Designing a minibinder against an OmpH family protein

The target is an OmpH family outer membrane protein from Hymenobacteraceae.

Target sequence: MLLLSLFLVSNLSQAQTPITQVHKAADKLTREMVSVLQLNEADAVQLYKYNRERFTKLATLQQQAAQLTQRQEDLKRSQLEQEYHERIFRILNAQQYVQYKRFKESRREFTQPTQVMASLGR

Starting binder sequence: DEEEEEIEEGAEGGVFYLRKNEFLLLVQEFLNALTEFFEKYGGKYQDEANEVIEASQKVLESRDEEELEEAKEKIYKFLEKIRSA

Folding the sequences together gives this model.
């Protein structure tokens, strides 16, 4: 009886992706981007911040998704992606930007962000 | 008339914000075209492309209308150059 009641309330413990898992995924992506784009140390530090912020915002959006229409969710996602792209644009030169666009096309973190964030919450 | 001018200035936070959003769309067009050009021709004109990027990055920091118009001109000239190549 009590155990079943605790199980039914256990959805509270499943409501949030741990921030450590979010940051771990963001840092893994950043290390790969630093290598591919050949970023110097200063730009790499900024990219760690930008990717952690992007992943955190995506995780927050996913937690809010049940309370949003699909249009609202798409708009919020578009806005946070635009913010991220503007930050990236500020630190890349022309060749690095071209490499960045090619990298994005091959990575699920950019092509299927909703699915990636869902896999982190498991 | 005056009500329209006041509404535009007060409601939009300034005409510059609207120009910045249009400028960001132009920057996106430039970057897409640059990517396609570099895929076909390697790093041809990369020094000039970097000058356009630096001018555009400066506009995003300063919000200076004169710098915005200068950056737009550089973008249009570069696009014309690579589209005629």
């Amino acid at each position: 009886m009590l155990l079943l009641s605790l199980f039914l309330v256990s959805n509270l413990s499943q409501a949030q992706t741990p921030i450590t898992q979010v940051h771990k995924a963001a840092d893994k992506l950043t290390r790969e981007m630093v290598s591919v784009l050949q970023l110097n140390e200063a730009d790499a530090v900024q990219l760690y911040k930008y990717n952690r912020e992007r992943f955190t915002k995506l995780a927050t959006l996913q937690q809010q998704a049940a309370q949003l229409t699909q249009r609202q969710e798409d708009l919020k996602r578009s806005q946070l992606e635009q913010e991220y792209h503007e930050r990236i644009f500020r630190i890349l030169n022309a060749q690095q930007y071209v490499q960045y666009k090619r990298f994005k096309e091959s990575r699920r973190e950019f092509t299927q962000p909703t699915q990636v964030m869902a896999s982190l919450g498991r | 008339d005056e009500e329209e001018e006041e509404i535009e200035e007060g409601a939009e936070g300034g005409v510059f914000y609207l120009r910045k959003n249009e400028f960001l769309l132009l920057v996106q067009e430039f970057l897409n075209a640059l990517t396609e050009f570099f895929e076909k021709y390697g790093g041809k004109y990369q020094d000039e492309a970097n000058e356009v990027i630096e001018a555009s990055q400066k506009v995003l920091e300063s919000r200076d209308e004169e710098e915005l118009e200068e950056a737009k001109e550089k973008i249009y000239k570069f696009l014309e150059k690579i589209r005629s190549a």

All structures and binding effects described here are computed, not measured.

1. What does L31V/E61Q do, given that binder L31 rests against target F89 and Y97 while binder E61 has no steady partner? The candidate is predicted to bind more weakly, so the starting design remains the running best. It cannot be placed reliably on the target, which leaves no contacts to explain the loss or assign it to either replacement.

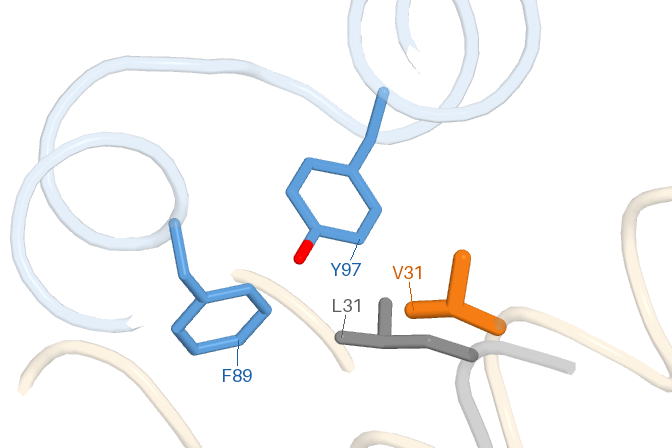
L31V beside target F89 and Y97, with the old side chain gray, the new one orange and the target's residues blue. Each close-up shows one of several predicted models, with close polar atoms joined by dashes; the text counts only contacts that most of the models share.

2. How does Q57F/L60A fare, when binder Q57 hydrogen-bonds to the backbone of target F89, R90 and L92 and touches the first two, and binder L60 meets F89? The pair is predicted to be severely damaging and is dropped. No dependable bound arrangement emerges. A phenylalanine side chain cannot make glutamine's hydrogen bonds, and alanine offers less packing surface, so both may contribute.

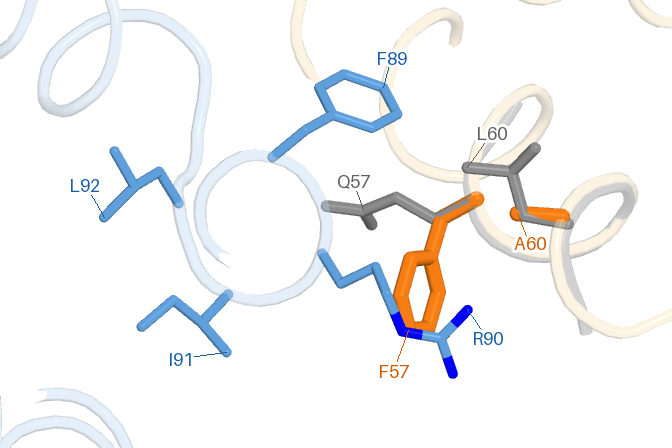
Q57F/L60A laid onto the earlier design's pose, near target F89, R90, I91 and L92.

3. What follows from N32W/L60Y, where binder N32 hydrogen-bonds to target K101 and binder L60 lies against target F89? Weaker binding is predicted, and the starting design stays. Binder W32 only grazes K101, while Y60 contacts target E86 and F89. The lost hydrogen bond may outweigh the added contact, or tyrosine may fit less well than leucine.

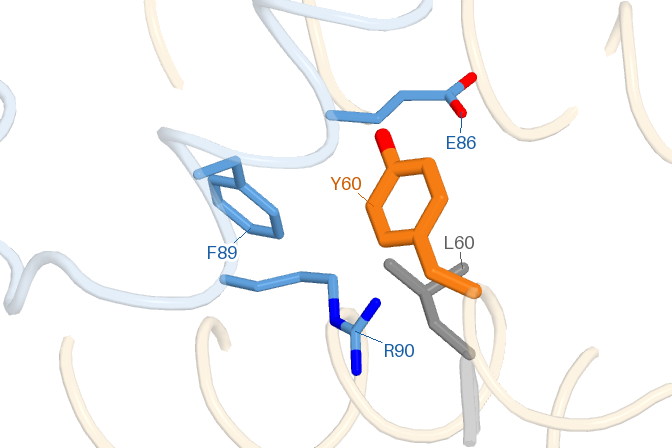
L60Y with target E86, F89 and R90.

4. What happens with Q28F/L34F in the binder's second helix, where Q28 has no lasting contact and L34 touches target A94? This candidate is predicted to bind more tightly and becomes the running best. Binder F28 meets target H85, and F34 spans target A94 and V98. Elsewhere, binder K20 gains a salt bridge to target E86, while binder F38 leaves A94. The new rings probably cover more of the target, though their contributions cannot be separated.

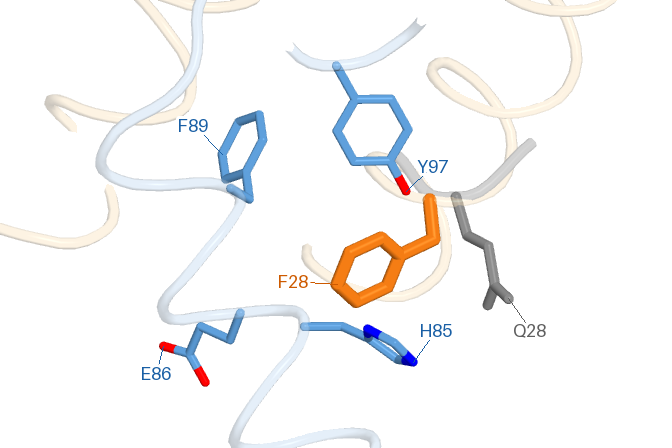
Q28F with target H85, E86, F89 and Y97.

5. What is the effect of V27Y/Q57F, with binder V27 against target F89 and binder Q57 bonded to the target backbone at F89, R90 and L92? Binding is predicted to be far weaker, and neither replacement is kept. The candidate's position on the target is uncertain. Losing the backbone hydrogen bonds is again a plausible cause, and the bulky tyrosine may also crowd F89.

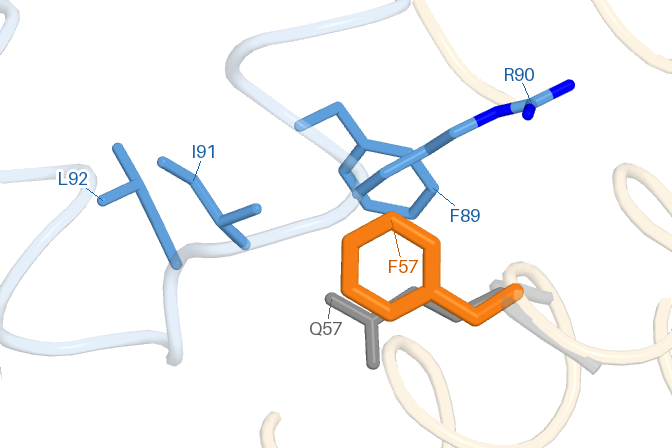
Q57F superimposed on the earlier design's pose, with target F89, R90, I91 and L92.

6. Where does F28Q/L60D lead, now that binder F28 touches target H85 and binder L60 touches target F89 and R90? It is predicted to be highly damaging and is set aside. Binder D60 forms a salt bridge with R90, but Q28 merely brushes target Y97, and binder K20 loses its bridge to target E86. The new charge pair apparently cannot make up for the lost contacts.

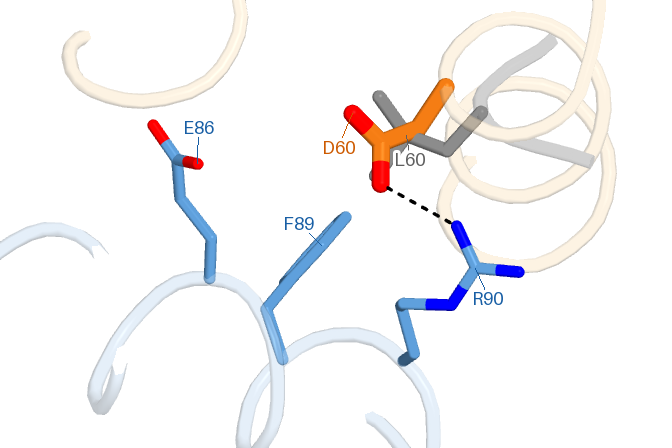
L60D beside target E86, F89 and R90.

7. What about N32D/F38Y, where binder N32 hydrogen-bonds to target K101 and binder F38 leans on target V98? The pair is predicted to be advantageous and joins the running best. Binder D32 now forms a salt bridge with K101, and Y38 keeps the V98 contact. A negative charge facing the lysine is the likeliest reason, although the tyrosine may also help.

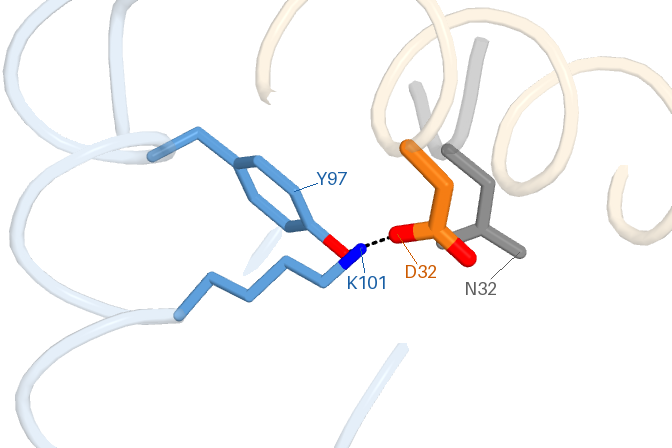
N32D with target Y97 and K101.

8. How does K20F/Q57V compare, given binder K20's salt bridge to target E86 and binder Q57's hydrogen bonds to the target backbone? The candidate is predicted to bind more weakly and is not kept. Binder F20 finds no steady partner, and V57 retains only packing against target R90. Binder Y38 gains target Q95, but I53 and S56 both lose target F89. Removing polar links on both helices probably loosens the fit.

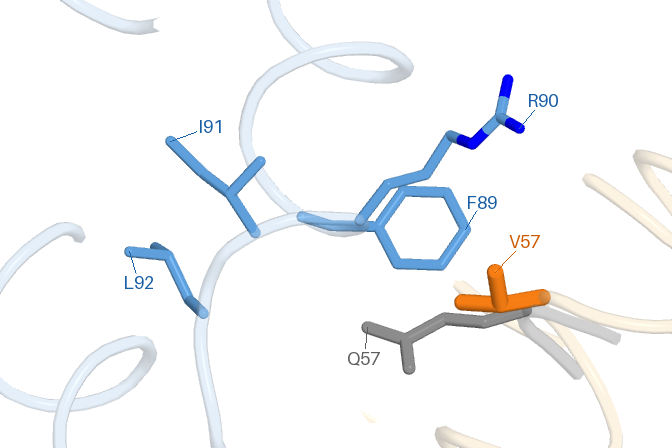
Q57V with target F89, R90, I91 and L92.

9. What comes of L24M/F28M, when binder L24 contacts target E86 and binder F28 lies against target H85 and F89? These replacements are predicted to be tolerated, with no clear change, so the running best stands. Binder M24 reaches both E86 and F89, while M28 hardly meets H85. A gain at one position may offset a loss at the other.

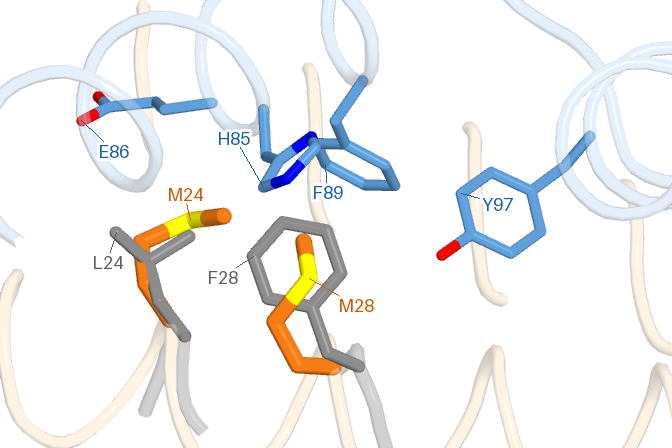
L24M/F28M with target H85, E86, F89 and Y97.

10. What if F28Q/Y38F restores two starting residues, where binder F28 touches target H85 and F89 and binder Y38 touches target V98? The reversal is predicted to be damaging and is discarded. Binder Q28 touches H85 and hydrogen-bonds to it and to target Y97, while F38 still meets V98. Those bonds may be worth less than the ring's packing, or the tyrosine hydroxyl may matter in a way the contacts do not show.

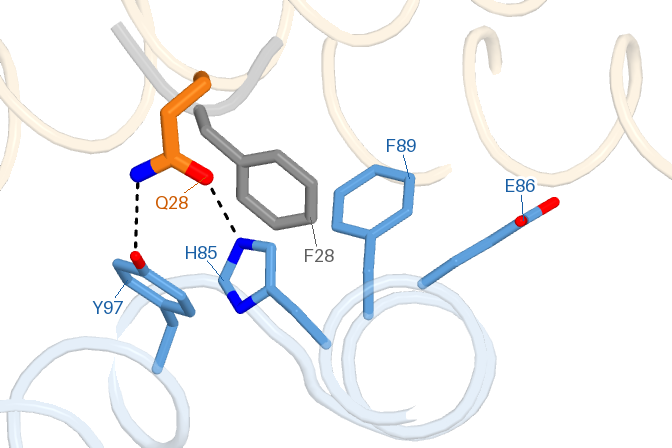
F28Q beside target H85, E86, F89 and Y97.

11. How does the binder respond to L24Y/Y38H, with its L24 on target E86 and its Y38 on target V98? The prediction is weaker binding, leaving the running best in place. Both contacts persist, and binder Y24 adds a hydrogen bond to target R90. However, binder K20 loses its salt bridge to E86 and L60 loses R90, suggesting that the larger ring disturbs its neighbors. Histidine may also suit the nonpolar V98 less well.

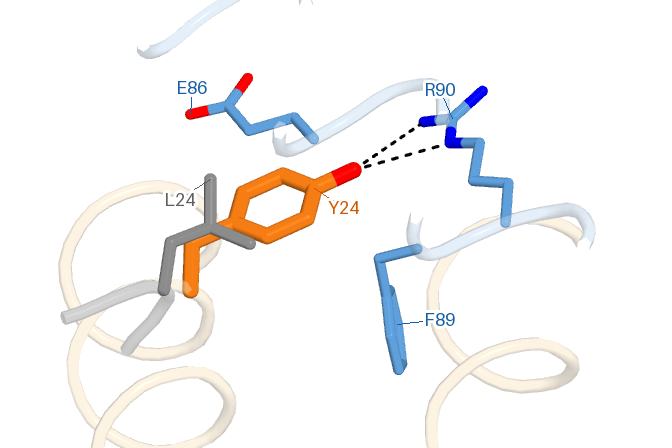
L24Y with target E86, F89 and R90.

12. What does F28I/Q46F bring, where binder F28 covers target H85 and F89 and binder Q46 touches and hydrogen-bonds to target Q95? This candidate is predicted to bind much more weakly and is dropped. Binder F46 lies against target A94 and Q95 without the hydrogen bond, I28 has no stable contact, and binder T35 loses target V98. The combined losses probably outweigh the new ring's packing.

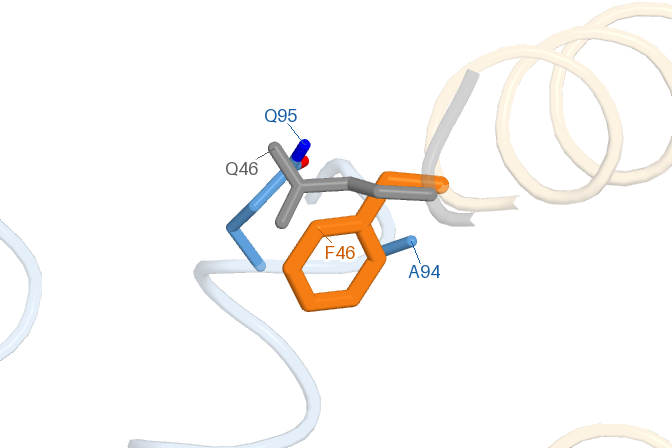
Q46F with target A94 and Q95.

13. How does K20R/L60Q turn out, given that binder K20 pairs with target E86 and binder L60 rests on target F89 and R90? It is predicted to be strongly damaging, and the running best is unchanged. Binder R20 preserves the salt bridge, whereas Q60 keeps F89 but loses R90. A polar residue in place of leucine seems the likelier cause, though arginine cannot be ruled out.

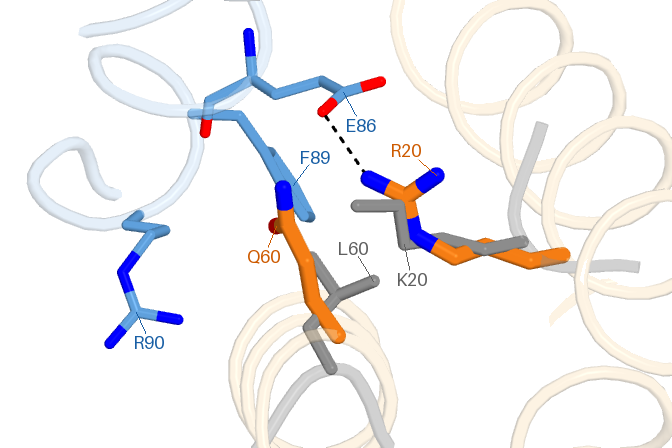
K20R/L60Q with target E86, F89 and R90.

14. What results from D32N/L60M, where binder D32 forms a salt bridge with target K101 and binder L60 contacts target F89 and R90? Binding is predicted to weaken, so neither is carried forward. Binder N32 returns to a hydrogen bond, and M60 only skims its two partners. Binder K20 also loses its bridge to target E86, and I53 loses F89. Both the missing charge and methionine's different shape may contribute.

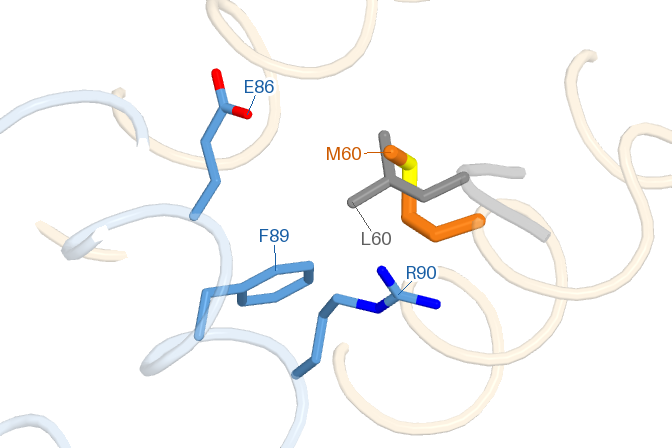
L60M beside target E86, F89 and R90.

15. What does V27I/T35V change, with binder V27 against target F89 and binder T35 against target V98 and K101? Tighter binding is predicted, making this candidate the running best. Binder I27 keeps F89, and V35 adds target Y97 to the earlier contacts. Slightly more nonpolar surface at both positions probably improves packing, even though binder K20 now sits near the similarly charged target R90.

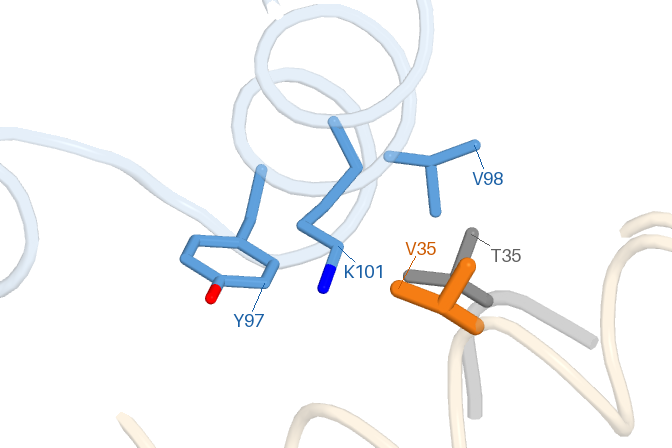
T35V with target Y97, V98 and K101.

16. How does L31A/Q46L fare, when binder L31 contacts target F89 and Y97 and binder Q46 now only brushes target A94 and Q95? The pair is predicted to be tolerated, with binding about the same, and is not adopted. Binder A31 keeps only Y97, while L46 settles against A94 and Q95 and binder F28 gains target E86. The added packing may balance the lost F89 contact.

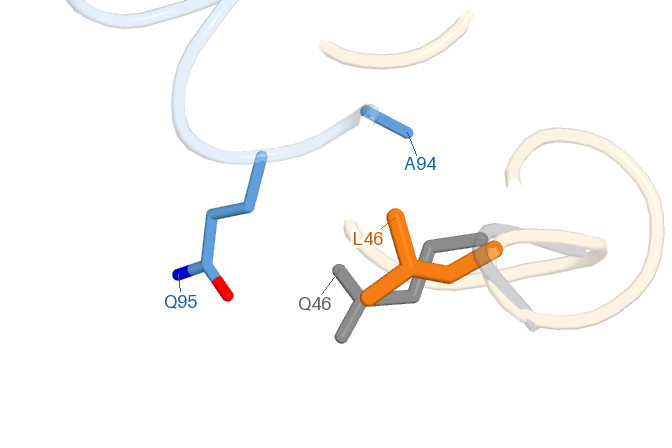
Q46L beside target A94 and Q95.

The best design overall is candidate 15, which carries V27I/Q28F/N32D/L34F/T35V/F38Y. It is predicted to bind far more tightly than the starting design, and its interface is modelled with confidence.

Final binder sequence: DEEEEEIEEGAEGGVFYLRKNEFLLLIFEFLDAFVEFYEKYGGKYQDEANEVIEASQKVLESRDEEELEEAKEKIYKFLEKIRSA

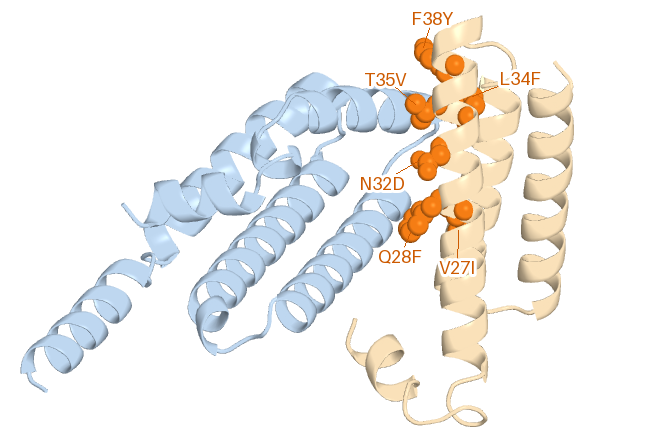
The whole final complex, with the target pale blue, the binder pale orange and the side chains that differ from the start as orange spheres.

Against this target, the predictions favor two binder helices that cover target F89, A94, Y97 and V98 with a largely nonpolar face. On the binder's second helix, that means aliphatic I27 and V35, aromatic F34 and Y38 at target V98, and aromatic F28 at target H85. On the third, binder I53, S56 and L60 gather around target F89. Because replacements come in pairs, each single preference is an inference.

The favored polar contacts are specific. Binder Q57 hydrogen-bonds to the backbone of target F89, R90 and L92, and binder N50 to that of target A94. Binder K20, D32, E39 and E61 meet opposite charges on target E86, K101, R102 and R90, respectively.

The predictions argue against nonpolar residues at binder position 57, glutamine or isoleucine at 28, and giving up leucine at 60, even for a new salt bridge. There appears to be more freedom in L24M/F28M and L31A/Q46L, where packing lost at one position is accompanied by packing gained at another.